# An antibody Fv against a DUF2171 domain

The binder covers a mixed surface on a DUF2171 domain-containing protein from the Terrabacteria group. Exposed strand backbone runs through the middle, with a short helix and an arginine-bearing loop on one side and further polar loops around the rim.

Target sequence: MFDDETPVAWQAVPRHAPVVASDGTEIGTAESILGDEAEDIFHGVAVKLSDDGKTVEIAAARIKKMTKQHIVTDLTPDDAKVLPLYRAS

Starting Fv: VH: EVQLVESGGGLVQPGGSLRLSCVASGFTFSNYDMNWVRQAPGKGLEWLSYISPLGTYIYYADSVKGRFTISRDNAKNSMYLQMNSLRAEDTAVYYCVREDLLSHGRLSTWHLASWGQGTLVTVSS VL: DIVMTQSPLSLPVTPGEPASISCRSSQSLLSDIGNLLDWYLQKPGQSPQLLIYLVSNRFSGVPDRFSGSGSGTDFTLKISRVEAEDVGVYYCMQQLDDPTFGQGTRLEIK

The predicted pose of the binder on its target:
């Protein structure tokens, strides 16, 4: 999926990158990258859901590919409905 | 060293057209979100347009929608603003702006952090 | 559009004294990832430069005499001791929606 797009490291993901489910359905957009720059550790993405505008956290383990244009997950559309809400503190 | 150099400004009549260019150097241009921001003489700042790294996602301020077109050519490290149907209120300095990903704790977010020197557009009879 | 209102519009300051600039938004800037409010300085004859992002984080190279605070609709930029190099126009900007800027606060040495 999106194999013709240039893959990127988490530090180079574009603003508001579309986040897609395993079937290619857009589930939301990236609002923030979650990571520890000191340790060079990617933890995940804070995603604003298209459905209801809530922000959820998608763990790095569920992210299969990042490109200059997309964040590709292994989530089904149903999985996206039960993701934990992102909390700033 | 990050550099953004705007060009193409000048004097143009109302109803005319002008194309602005921004040439980037010192970084991998194709990795970055880009914006145009303008400032009328003696006035504040107005965001105009955004383009994603590959040009897939493009947004415009209502004030320029339908008249201005943002584009990029990553092979030339360049971004453009085609301005049509120009009006006196379009008189301004136009800035090319790169978004930077900035960290705070575990968060990293995008901000309008790298600005060119600007190019002046004057729309006058 | 979210309207950003700054006060004062003109701020003459004696060198070495503190300065404070207020920014108010027409709606809350609080999102799930924080308050989306940045500060810029435009020195005479120069392009704008980022000073503070996400209310209180100093951008690289910004002296620690600059600090930001606030939440929701009310935000403040403070300079603990104004220096001659701080002269210019200060803008707040929101990024909760399409970016909009305050009208600017001109800081001058008197």
């Amino acid at each position: 999926m999106f194999d013709d797009e240039t893959p990127v490291a988490w530090q180079a993901v574009p603003r508001h990158a579309p986040v897609v489910a395993s079937d290619g359905t857009e589930i939301g957009t990236a609002e923030s990258i979650l990571g520890d720059e000191a340790e060079d550790i990617f933890h995940g993405v804070a995603v604003k859901l298209s459905d209801d505008g809530k922000t959820v956290e998608i763990a790095a383990a569920r992210i299969k590919k990042m490109t200059k244009q997309h964040i590709v997950t292994d989530l089904t559309p149903d999985d996206a409905k039960v993701l934990p809400l992102y909390r700033a503190s | 060293e990050v550099q953004l150099v705007e060009s193409g400004g000048g004097l143009v009549q109302p109803g005319g057209s002008l194309r602005l260019s921004c040439v980037a150097s010192g970084f991998t241009f194709s990795n970055y979100d880009m914006n145009w921001v303008r400032q009328a003489p003696g006035k504040g700042l107005e965001w105009l347009s955004y383009i994603s790294p590959l040009g897939t996602y493009i947004y415009y301020a209502d004030s320029v929608k339908g008249r201005f077109t943002i584009s990029r050519d990553n092979a030339k490290n360049s971004m453009y603003l085609q301005m049509n149907s120009l009006r006196a209120e379009d008189t301004a300095v136009y800035y090319c702006v790169r978004e930077d990903l900035l960290s705070h704790g575990r968060l990293s977010t995008w901000h309008l952090a790298s600005w060119g020197q600007g190019t002046l557009v004057t729309v006058s009879s | 559009d979210i309207v950003m209102t700054q006060s004062p519009l003109s701020l003459p300051v004696t060198p070495g004294e503190p300065a404070s600039i207020s920014c108010r938004s027409s709606q809350s800037l609080l999102s799930d990832i924080g308050n989306l409010l940045d500060w810029y300085l435009q020195k005479p004859g120069q392009s704008p430069q980022l000073l503070i992002y996400l209310v209180s984080n100093r951008f690289s190279g910004v002296p620690d005499r600059f600090s930001g605070s606030g939440s929701g609709t009310d935000f403040t930029l403070k300079i603990s001791r104004v220096e001659a190099e701080d002269v210019g126009v200060y803008y707040c900007m929101q990024q909760l929606d399409d970016p909009t800027f305050g009208q600017g606060t001109r800081l001058e040495i008197k």

Binder residues are marked HC (heavy chain) or LC (light chain), and residues with neither mark belong to the target. Numbering is sequential along each chain, not by an antibody scheme. Nothing here is measured in the lab: the structures are predictions, and each effect is judged from a model's score for the interface. Every design is compared with the parent, the best sequence up to that point.

## Around Ser32 and Arg15

Design 1 changes HC Thr109 to Asp and is predicted to bind worse. The threonine, in CDR-H3, rests against Ser32, whereas the variant cannot be placed with confidence. A carboxylate may be costly here, with acidic Glu31 nearby. The starting Fv remains the parent.

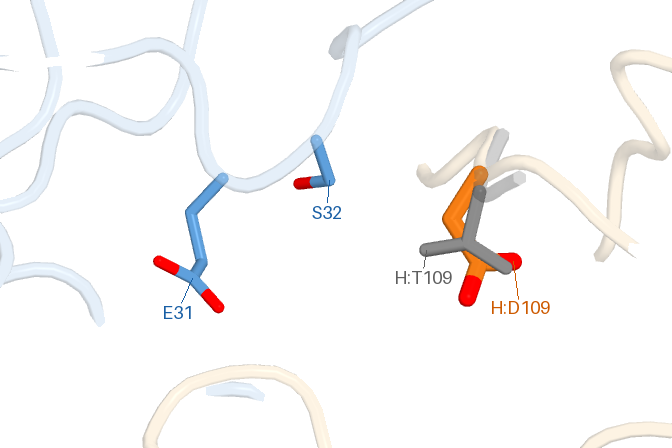
HC Thr109 to Asp beside Glu31 and Ser32, with the old side chain gray, the new one orange and target residues blue. Only one of the repeated predictions is pictured each time, with dashes for its possible hydrogen bonds; a bond that most other predictions lack is treated as absent in the text.

Design 2, with HC Asp33 to Tyr and LC Ile33 to Val, is inferior by the score. The aspartate lies against Pro14 and Arg15 and hydrogen-bonds to the Arg15 backbone, while the isoleucine covers Glu31, Ser32 and Tyr86. Tyrosine may crowd the first site and valine underfill the second, but no reliable structure emerges to tell. Neither is kept.

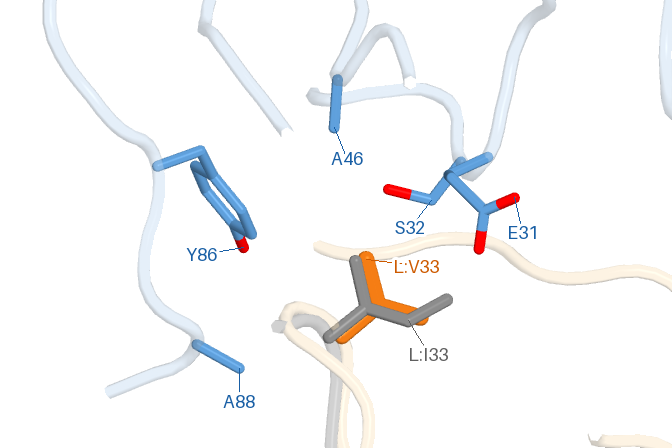
LC Ile33 to Val with Glu31, Ser32, Ala46, Tyr86 and Ala88.

## The rim at Lys68, Gln11 and Thr55

Pairing HC Ser30 to Ile with HC Gly105 to Ser in design 3 is computed to be unfavorable. The original serine, in CDR-H1, hydrogen-bonds to Lys68, which an isoleucine side chain cannot do, and the glycine only grazes Gly35. The variant's placement is uncertain, and both substitutions are dropped.

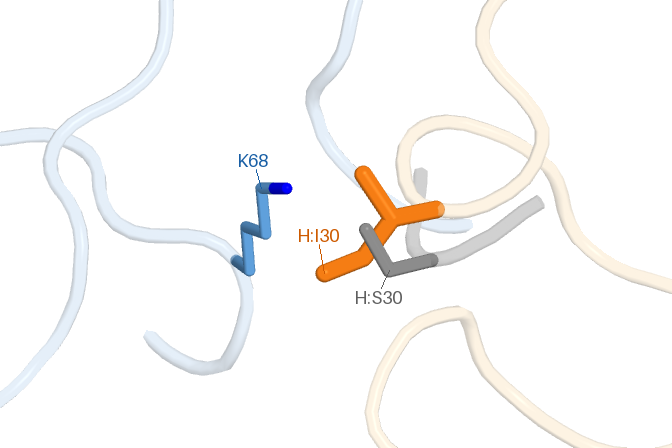
HC Ser30 to Ile next to Lys68.

Design 4 combines HC Asp33 to Tyr with HC Leu101 to Trp, and predicted binding is weaker. The leucine, in CDR-H3, sits against Gln11 in the short helix. An indole may be too bulky there, though the aspartate's bond to Arg15 is also at stake. The model settles on no dependable arrangement, and the parent stays.

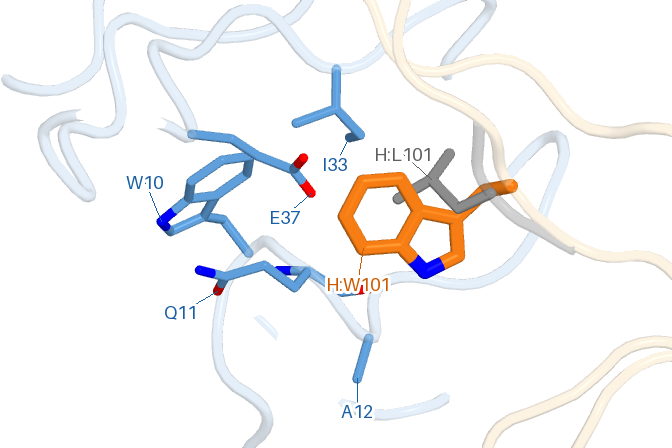
HC Leu101 to Trp, laid onto the parent's pose, with Trp10, Gln11, Ala12, Ile33 and Glu37.

With LC Asp32 to Asn, design 5 is less likely to bind, by the model. This CDR-L1 aspartate hydrogen-bonds to both the side chain and backbone of Thr55. Asparagine has a similar shape but no charge, which may matter in this parent, although the complex is too uncertain to show how. It is not retained.

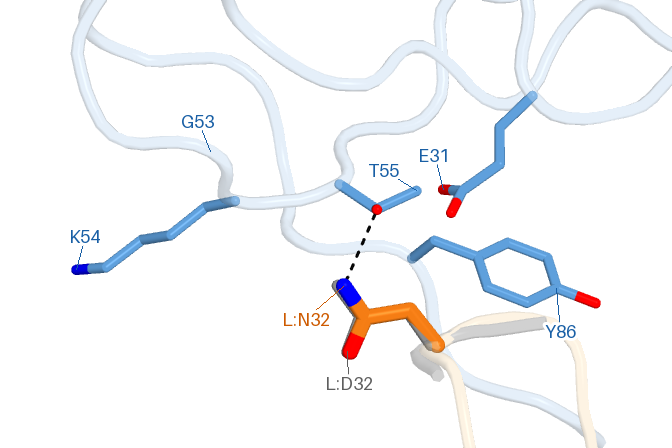
LC Asp32 to Asn with Glu31, Gly53, Lys54, Thr55 and Tyr86.

Design 6, HC Asn31 to Val, is predicted to bind worse and is discarded. The asparagine is another CDR-H1 hydrogen-bond partner for Lys68. The variant has no trustworthy pose, but valine's side chain cannot accept that bond, suggesting that the lysine is better met by a polar group.

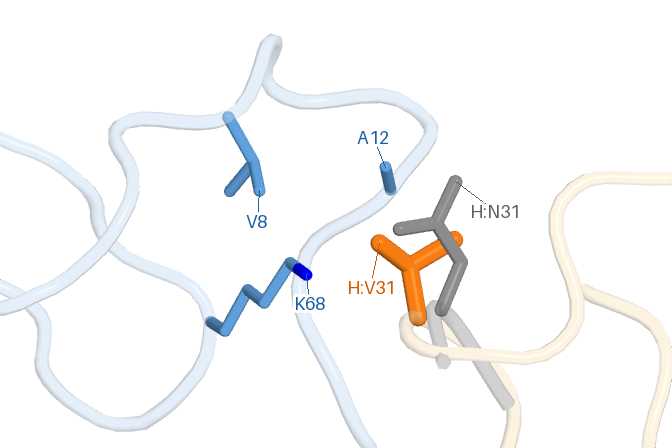
HC Asn31 to Val near Val8, Ala12 and Lys68.

LC Asp32 to Tyr makes design 7 inferior by the score, so the parent is unchanged. A large ring probably cannot reproduce the short aspartate's bonds to Thr55. This is an inference from the parent, since the variant's binding mode is unresolved.

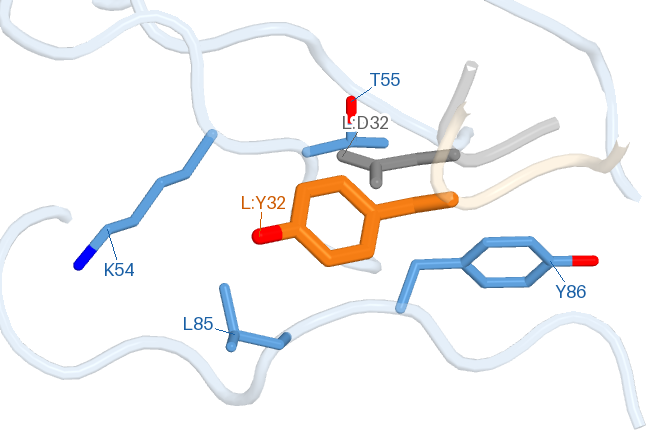
LC Asp32 to Tyr with Lys54, Thr55, Leu85 and Tyr86.

## The central strand and its flanks

Design 8 carries HC Arg106 to Gln and HC Ser108 to Asn, and is predicted to bind far better. Both CDR-H3 positions keep their backbone pairing with the target, HC 106 with Gly35 and HC 108 with Ile33. The glutamine gives up a salt bridge to Glu57 but contacts Asp36 and hydrogen-bonds to His43. The asparagine reaches Trp10, which serine does not, and adds hydrogen bonds to the Ile33 and Gly35 backbone.

Elsewhere, HC Leu107 meets Ser32, LC Asp32 pairs with the Ala88 backbone, and LC Gln95 hydrogen-bonds to Arg15. The loop plausibly sits more snugly on the strand, though this comparison cannot divide the credit. Design 8 becomes the parent.

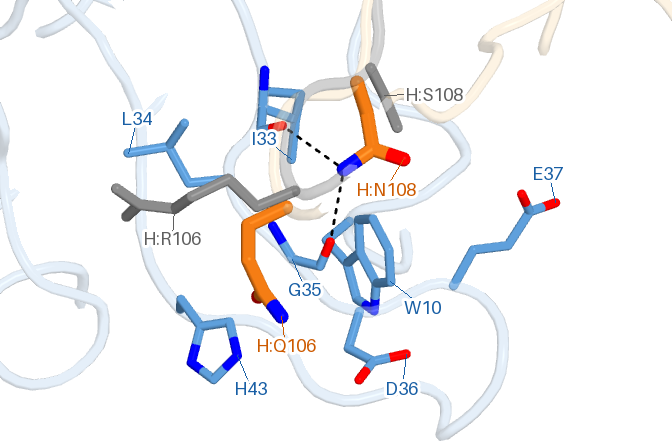
HC Arg106 to Gln and HC Ser108 to Asn with Trp10, Ile33 to Glu37, and His43.

Predicted binding is stronger for design 9, which adds LC Ile33 to Met and LC Gln95 to Asp. The longer, flexible methionine keeps Glu31, Ser32 and Tyr86 and also reaches Ala46. In CDR-L3, the aspartate turns a hydrogen bond with Arg15 into a salt bridge. Either could account for the gain, which comes despite HC Leu107 easing away from Ser32. Both pass into the new parent.

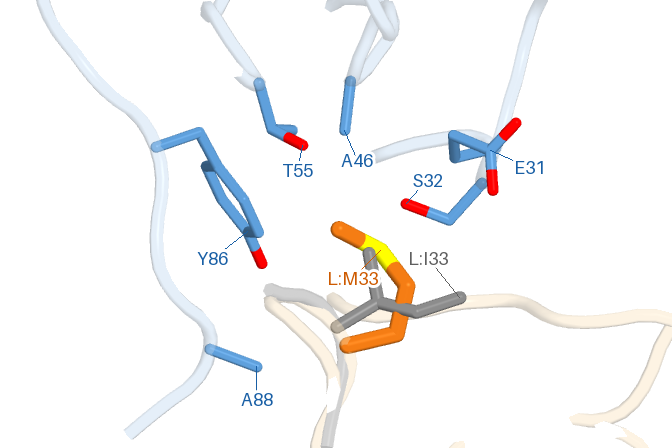
LC Ile33 to Met with Glu31, Ser32, Ala46, Thr55, Tyr86 and Ala88.

Design 10, HC Ser30 to Thr plus HC Leu101 to Phe, is far inferior by the score. Threonine keeps a side-chain bond to Lys68, but the backbone bond seen in this parent disappears. Phenylalanine adds Trp10 to the leucine's contacts with Gln11 and Ile33, and HC Leu107 regains Ser32. The contacts do not readily explain so large a drop, and neither substitution is kept.

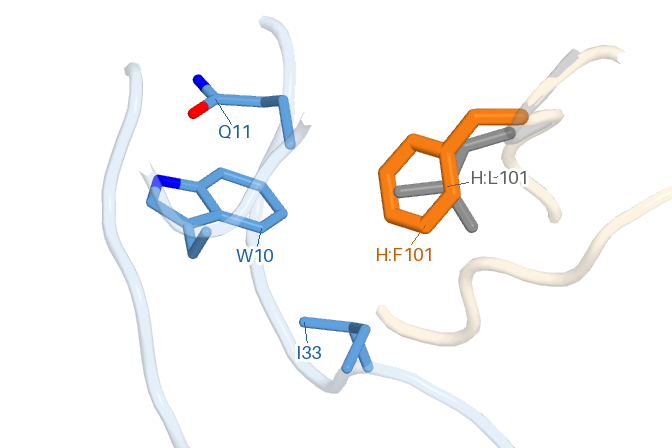
HC Leu101 to Phe against Trp10, Gln11 and Ile33.

## CDR-L1 at Thr55 and Tyr86

In design 11, LC Asp32 to Glu and LC Met33 to Pro are together computed to be highly unfavorable. Glutamate lies against Thr55 and Tyr86 but loses the hydrogen bonds to Thr55 and Ala88. Proline retains only Glu31 among the methionine's partners. Extra length at one position and a short, rigid ring at the next probably spoil the loop's fit. Design 9 remains the parent.

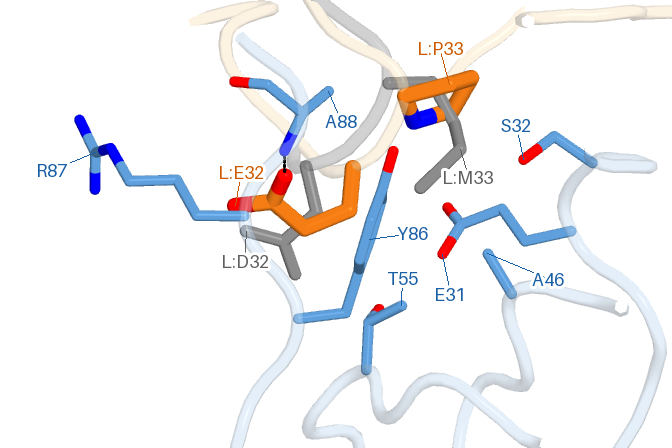
LC Asp32 to Glu and LC Met33 to Pro with Glu31, Ser32, Ala46, Thr55 and Tyr86 to Ala88.

Design 12 joins HC Gly105 to Lys with LC Asp32 to Asn and is about level with the parent by the score. The lysine, like the glycine, only brushes Gly35. The asparagine preserves the aspartate's contacts with Thr55 and Ala88. In contrast to design 5, losing this charge appears tolerable, perhaps because the interface is now better supported elsewhere. Neither substitution is carried forward.

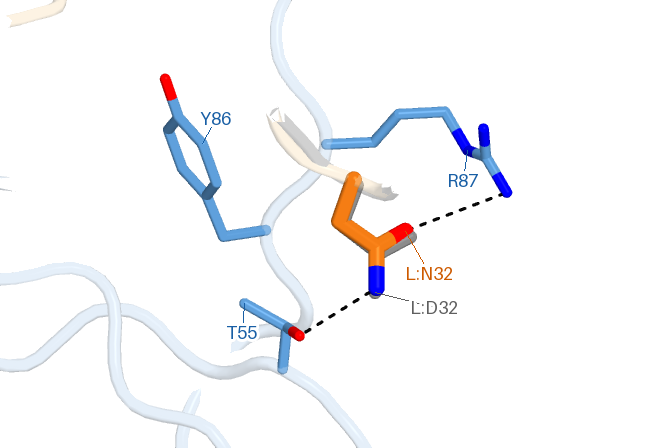
LC Asp32 to Asn beside Thr55, Tyr86 and Arg87.

## CDR-H3 from Trp10 to His43

HC Asn108 to Asp leaves design 13 much less likely to bind, by the model, and it is set aside. The asparagine bonds to the Ile33 and Gly35 backbone, whereas the variant yields no credible complex. Aspartate cannot donate hydrogen bonds and would put a negative charge near Glu37 and the strand's carbonyls, a likely source of repulsion.

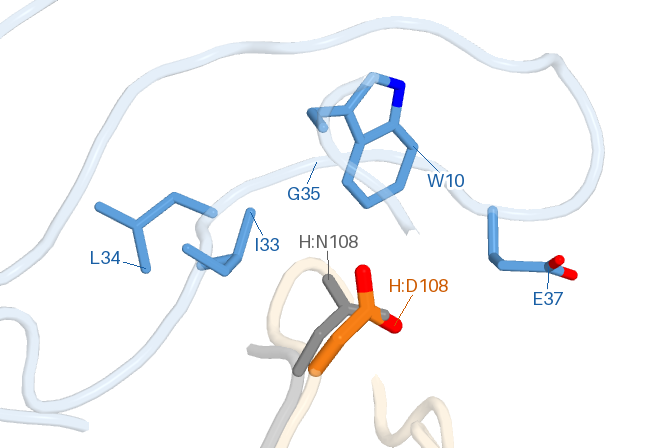
HC Asn108 to Asp, laid onto the parent's pose, with Trp10, Ile33, Leu34, Gly35 and Glu37.

Design 14 has HC Tyr50 to Phe and HC Leu107 to His, and is predicted to bind worse. Phenylalanine, in CDR-H2, contacts Arg15 and His16 but lacks the hydroxyl that bonds to the Arg15 backbone. Histidine replaces a loosely seated leucine, hydrogen-bonding to Tyr86 and meeting Ala88, while HC Thr109 and HC Trp110 gain strand contacts. The lost bond or the polar ring may outweigh these additions. The parent stays.

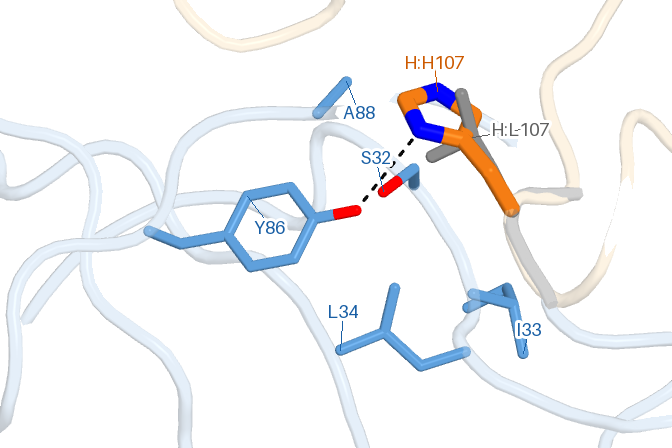
HC Leu107 to His with Ser32, Ile33, Leu34, Tyr86 and Ala88.

Predicted binding is much weaker in design 15, with HC Asp33 to Asn and HC Leu107 to Val. Asparagine loses the bond to the Arg15 backbone and makes only glancing contact with Pro14 and Arg15. Valine skims the same residues as leucine. The loosened hold on Arg15 is the visible change, but valine may contribute too. Both are dropped.

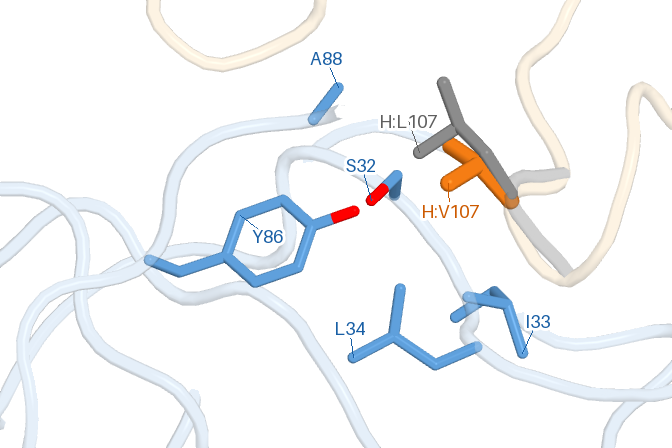
HC Leu107 to Val with Ser32, Ile33, Leu34, Tyr86 and Ala88.

Design 16 couples HC Leu101 to His with HC Leu107 to Val and is predicted to bind far worse, so it too is dropped. Histidine keeps Gln11 and Ile33 and adds a bond to the Gln11 backbone. Valine slips away from Ala88, and HC Trp110 gains Glu31. These shifts hardly explain the result. The valine shared with design 15 is suspect, as is a ring at HC 101, but neither is tested alone.

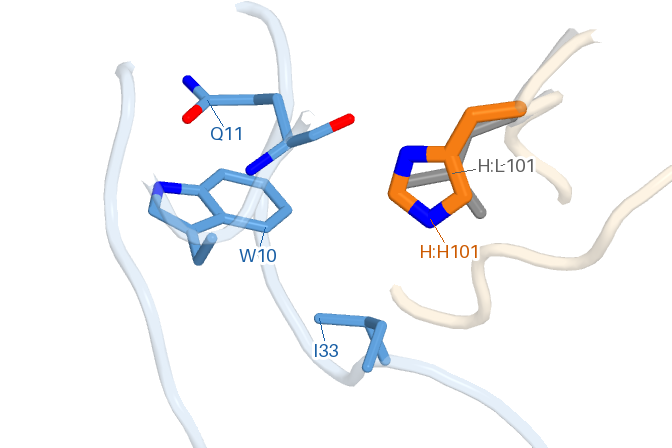
HC Leu101 to His against Trp10, Gln11 and Ile33.

Design 17 reverts HC Gln106 to Arg, with essentially no change in predicted binding. Arginine restores the Glu57 salt bridge and lies against His43, in exchange for glutamine's hydrogen bonds to His43 and Asp36. Backbone pairing with Gly35 persists. The even trade suggests that HC 108 supplies most of the gain in design 8. Glutamine stays in the parent.

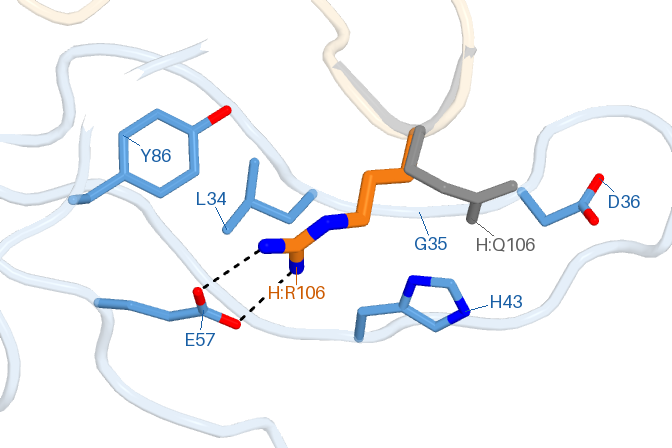
HC Gln106 to Arg with Leu34, Gly35, Asp36, His43, Glu57 and Tyr86.

Design 18, HC Asn108 to Ile, is superior by the score. Isoleucine gives up the amide's hydrogen bonds but keeps the backbone pairing with Ile33 and nestles against Trp10, Ile33, Gly35 and Glu37. Filling this partly hydrophobic space seems worth more than the polar bonds.

Neighbors adjust as well. HC Pro53 gains Lys68, HC Tyr57 gains Gln69, and HC Leu101 shifts from Ile33 to Trp10. At Arg15, HC Asp33 loses its packing and HC Tyr50 its hydrogen bond. The isoleucine is kept.

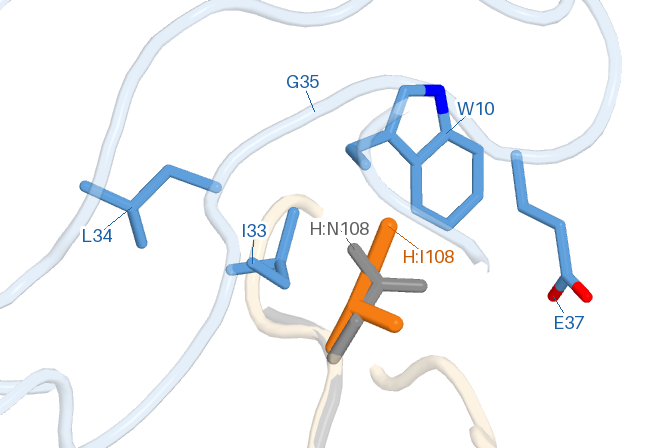
HC Asn108 to Ile with Trp10, Ile33, Leu34, Gly35 and Glu37.

## The interface as a whole

Design 18 is the best overall, with a confidently modelled interface and far stronger predicted binding than the starting Fv. It carries HC Arg106 to Gln, HC Ser108 to Ile, LC Ile33 to Met and LC Gln95 to Asp.

Final Fv: VH: EVQLVESGGGLVQPGGSLRLSCVASGFTFSNYDMNWVRQAPGKGLEWLSYISPLGTYIYYADSVKGRFTISRDNAKNSMYLQMNSLRAEDTAVYYCVREDLLSHGQLITWHLASWGQGTLVTVSS VL: DIVMTQSPLSLPVTPGEPASISCRSSQSLLSDMGNLLDWYLQKPGQSPQLLIYLVSNRFSGVPDRFSGSGSGTDFTLKISRVEAEDVGVYYCMQDLDDPTFGQGTRLEIK

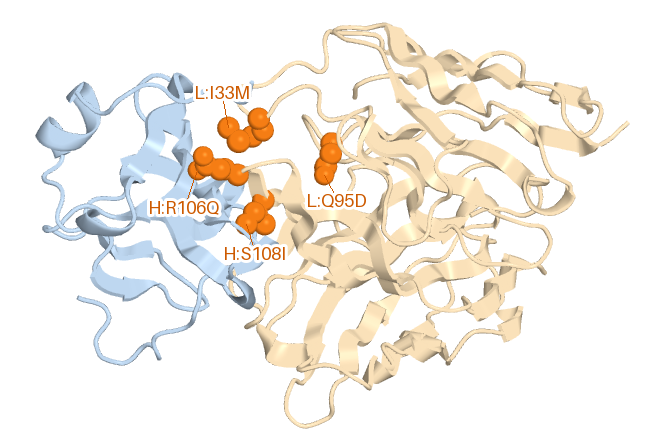
The whole final complex, with the target pale blue, the binder pale orange and side chains that differ from the start as orange spheres.

The predictions favor a CDR-H3 whose backbone pairs with Ile33 and Gly35. HC 108 shows the clearest preference, for an uncharged side chain large enough to reach Trp10, with isoleucine ahead of asparagine. HC 106 accepts glutamine or arginine, and HC Trp110 bridges the strand and the Pro14 loop.

Around Arg15, the favored design is acidic: HC Glu99 and LC Asp95 form salt bridges, and HC Asp33 bonds to the backbone. Lys68 is met by small polar side chains at HC 30 and HC 31, and Gln69 by CDR-H2. In CDR-L1, the model favors a short hydrogen-bonding residue at LC 32, where aspartate now also forms a salt bridge with Arg87, beside a flexible hydrophobic one at LC 33.

The predictions argue against aspartate at HC 108 or HC 109, valine at HC 31 and tyrosine at LC 32. Rings at HC 101 and replacements for HC Asp33 or HC Leu107 also fare poorly, though only ever in combination, so keeping those original residues is the cautious choice.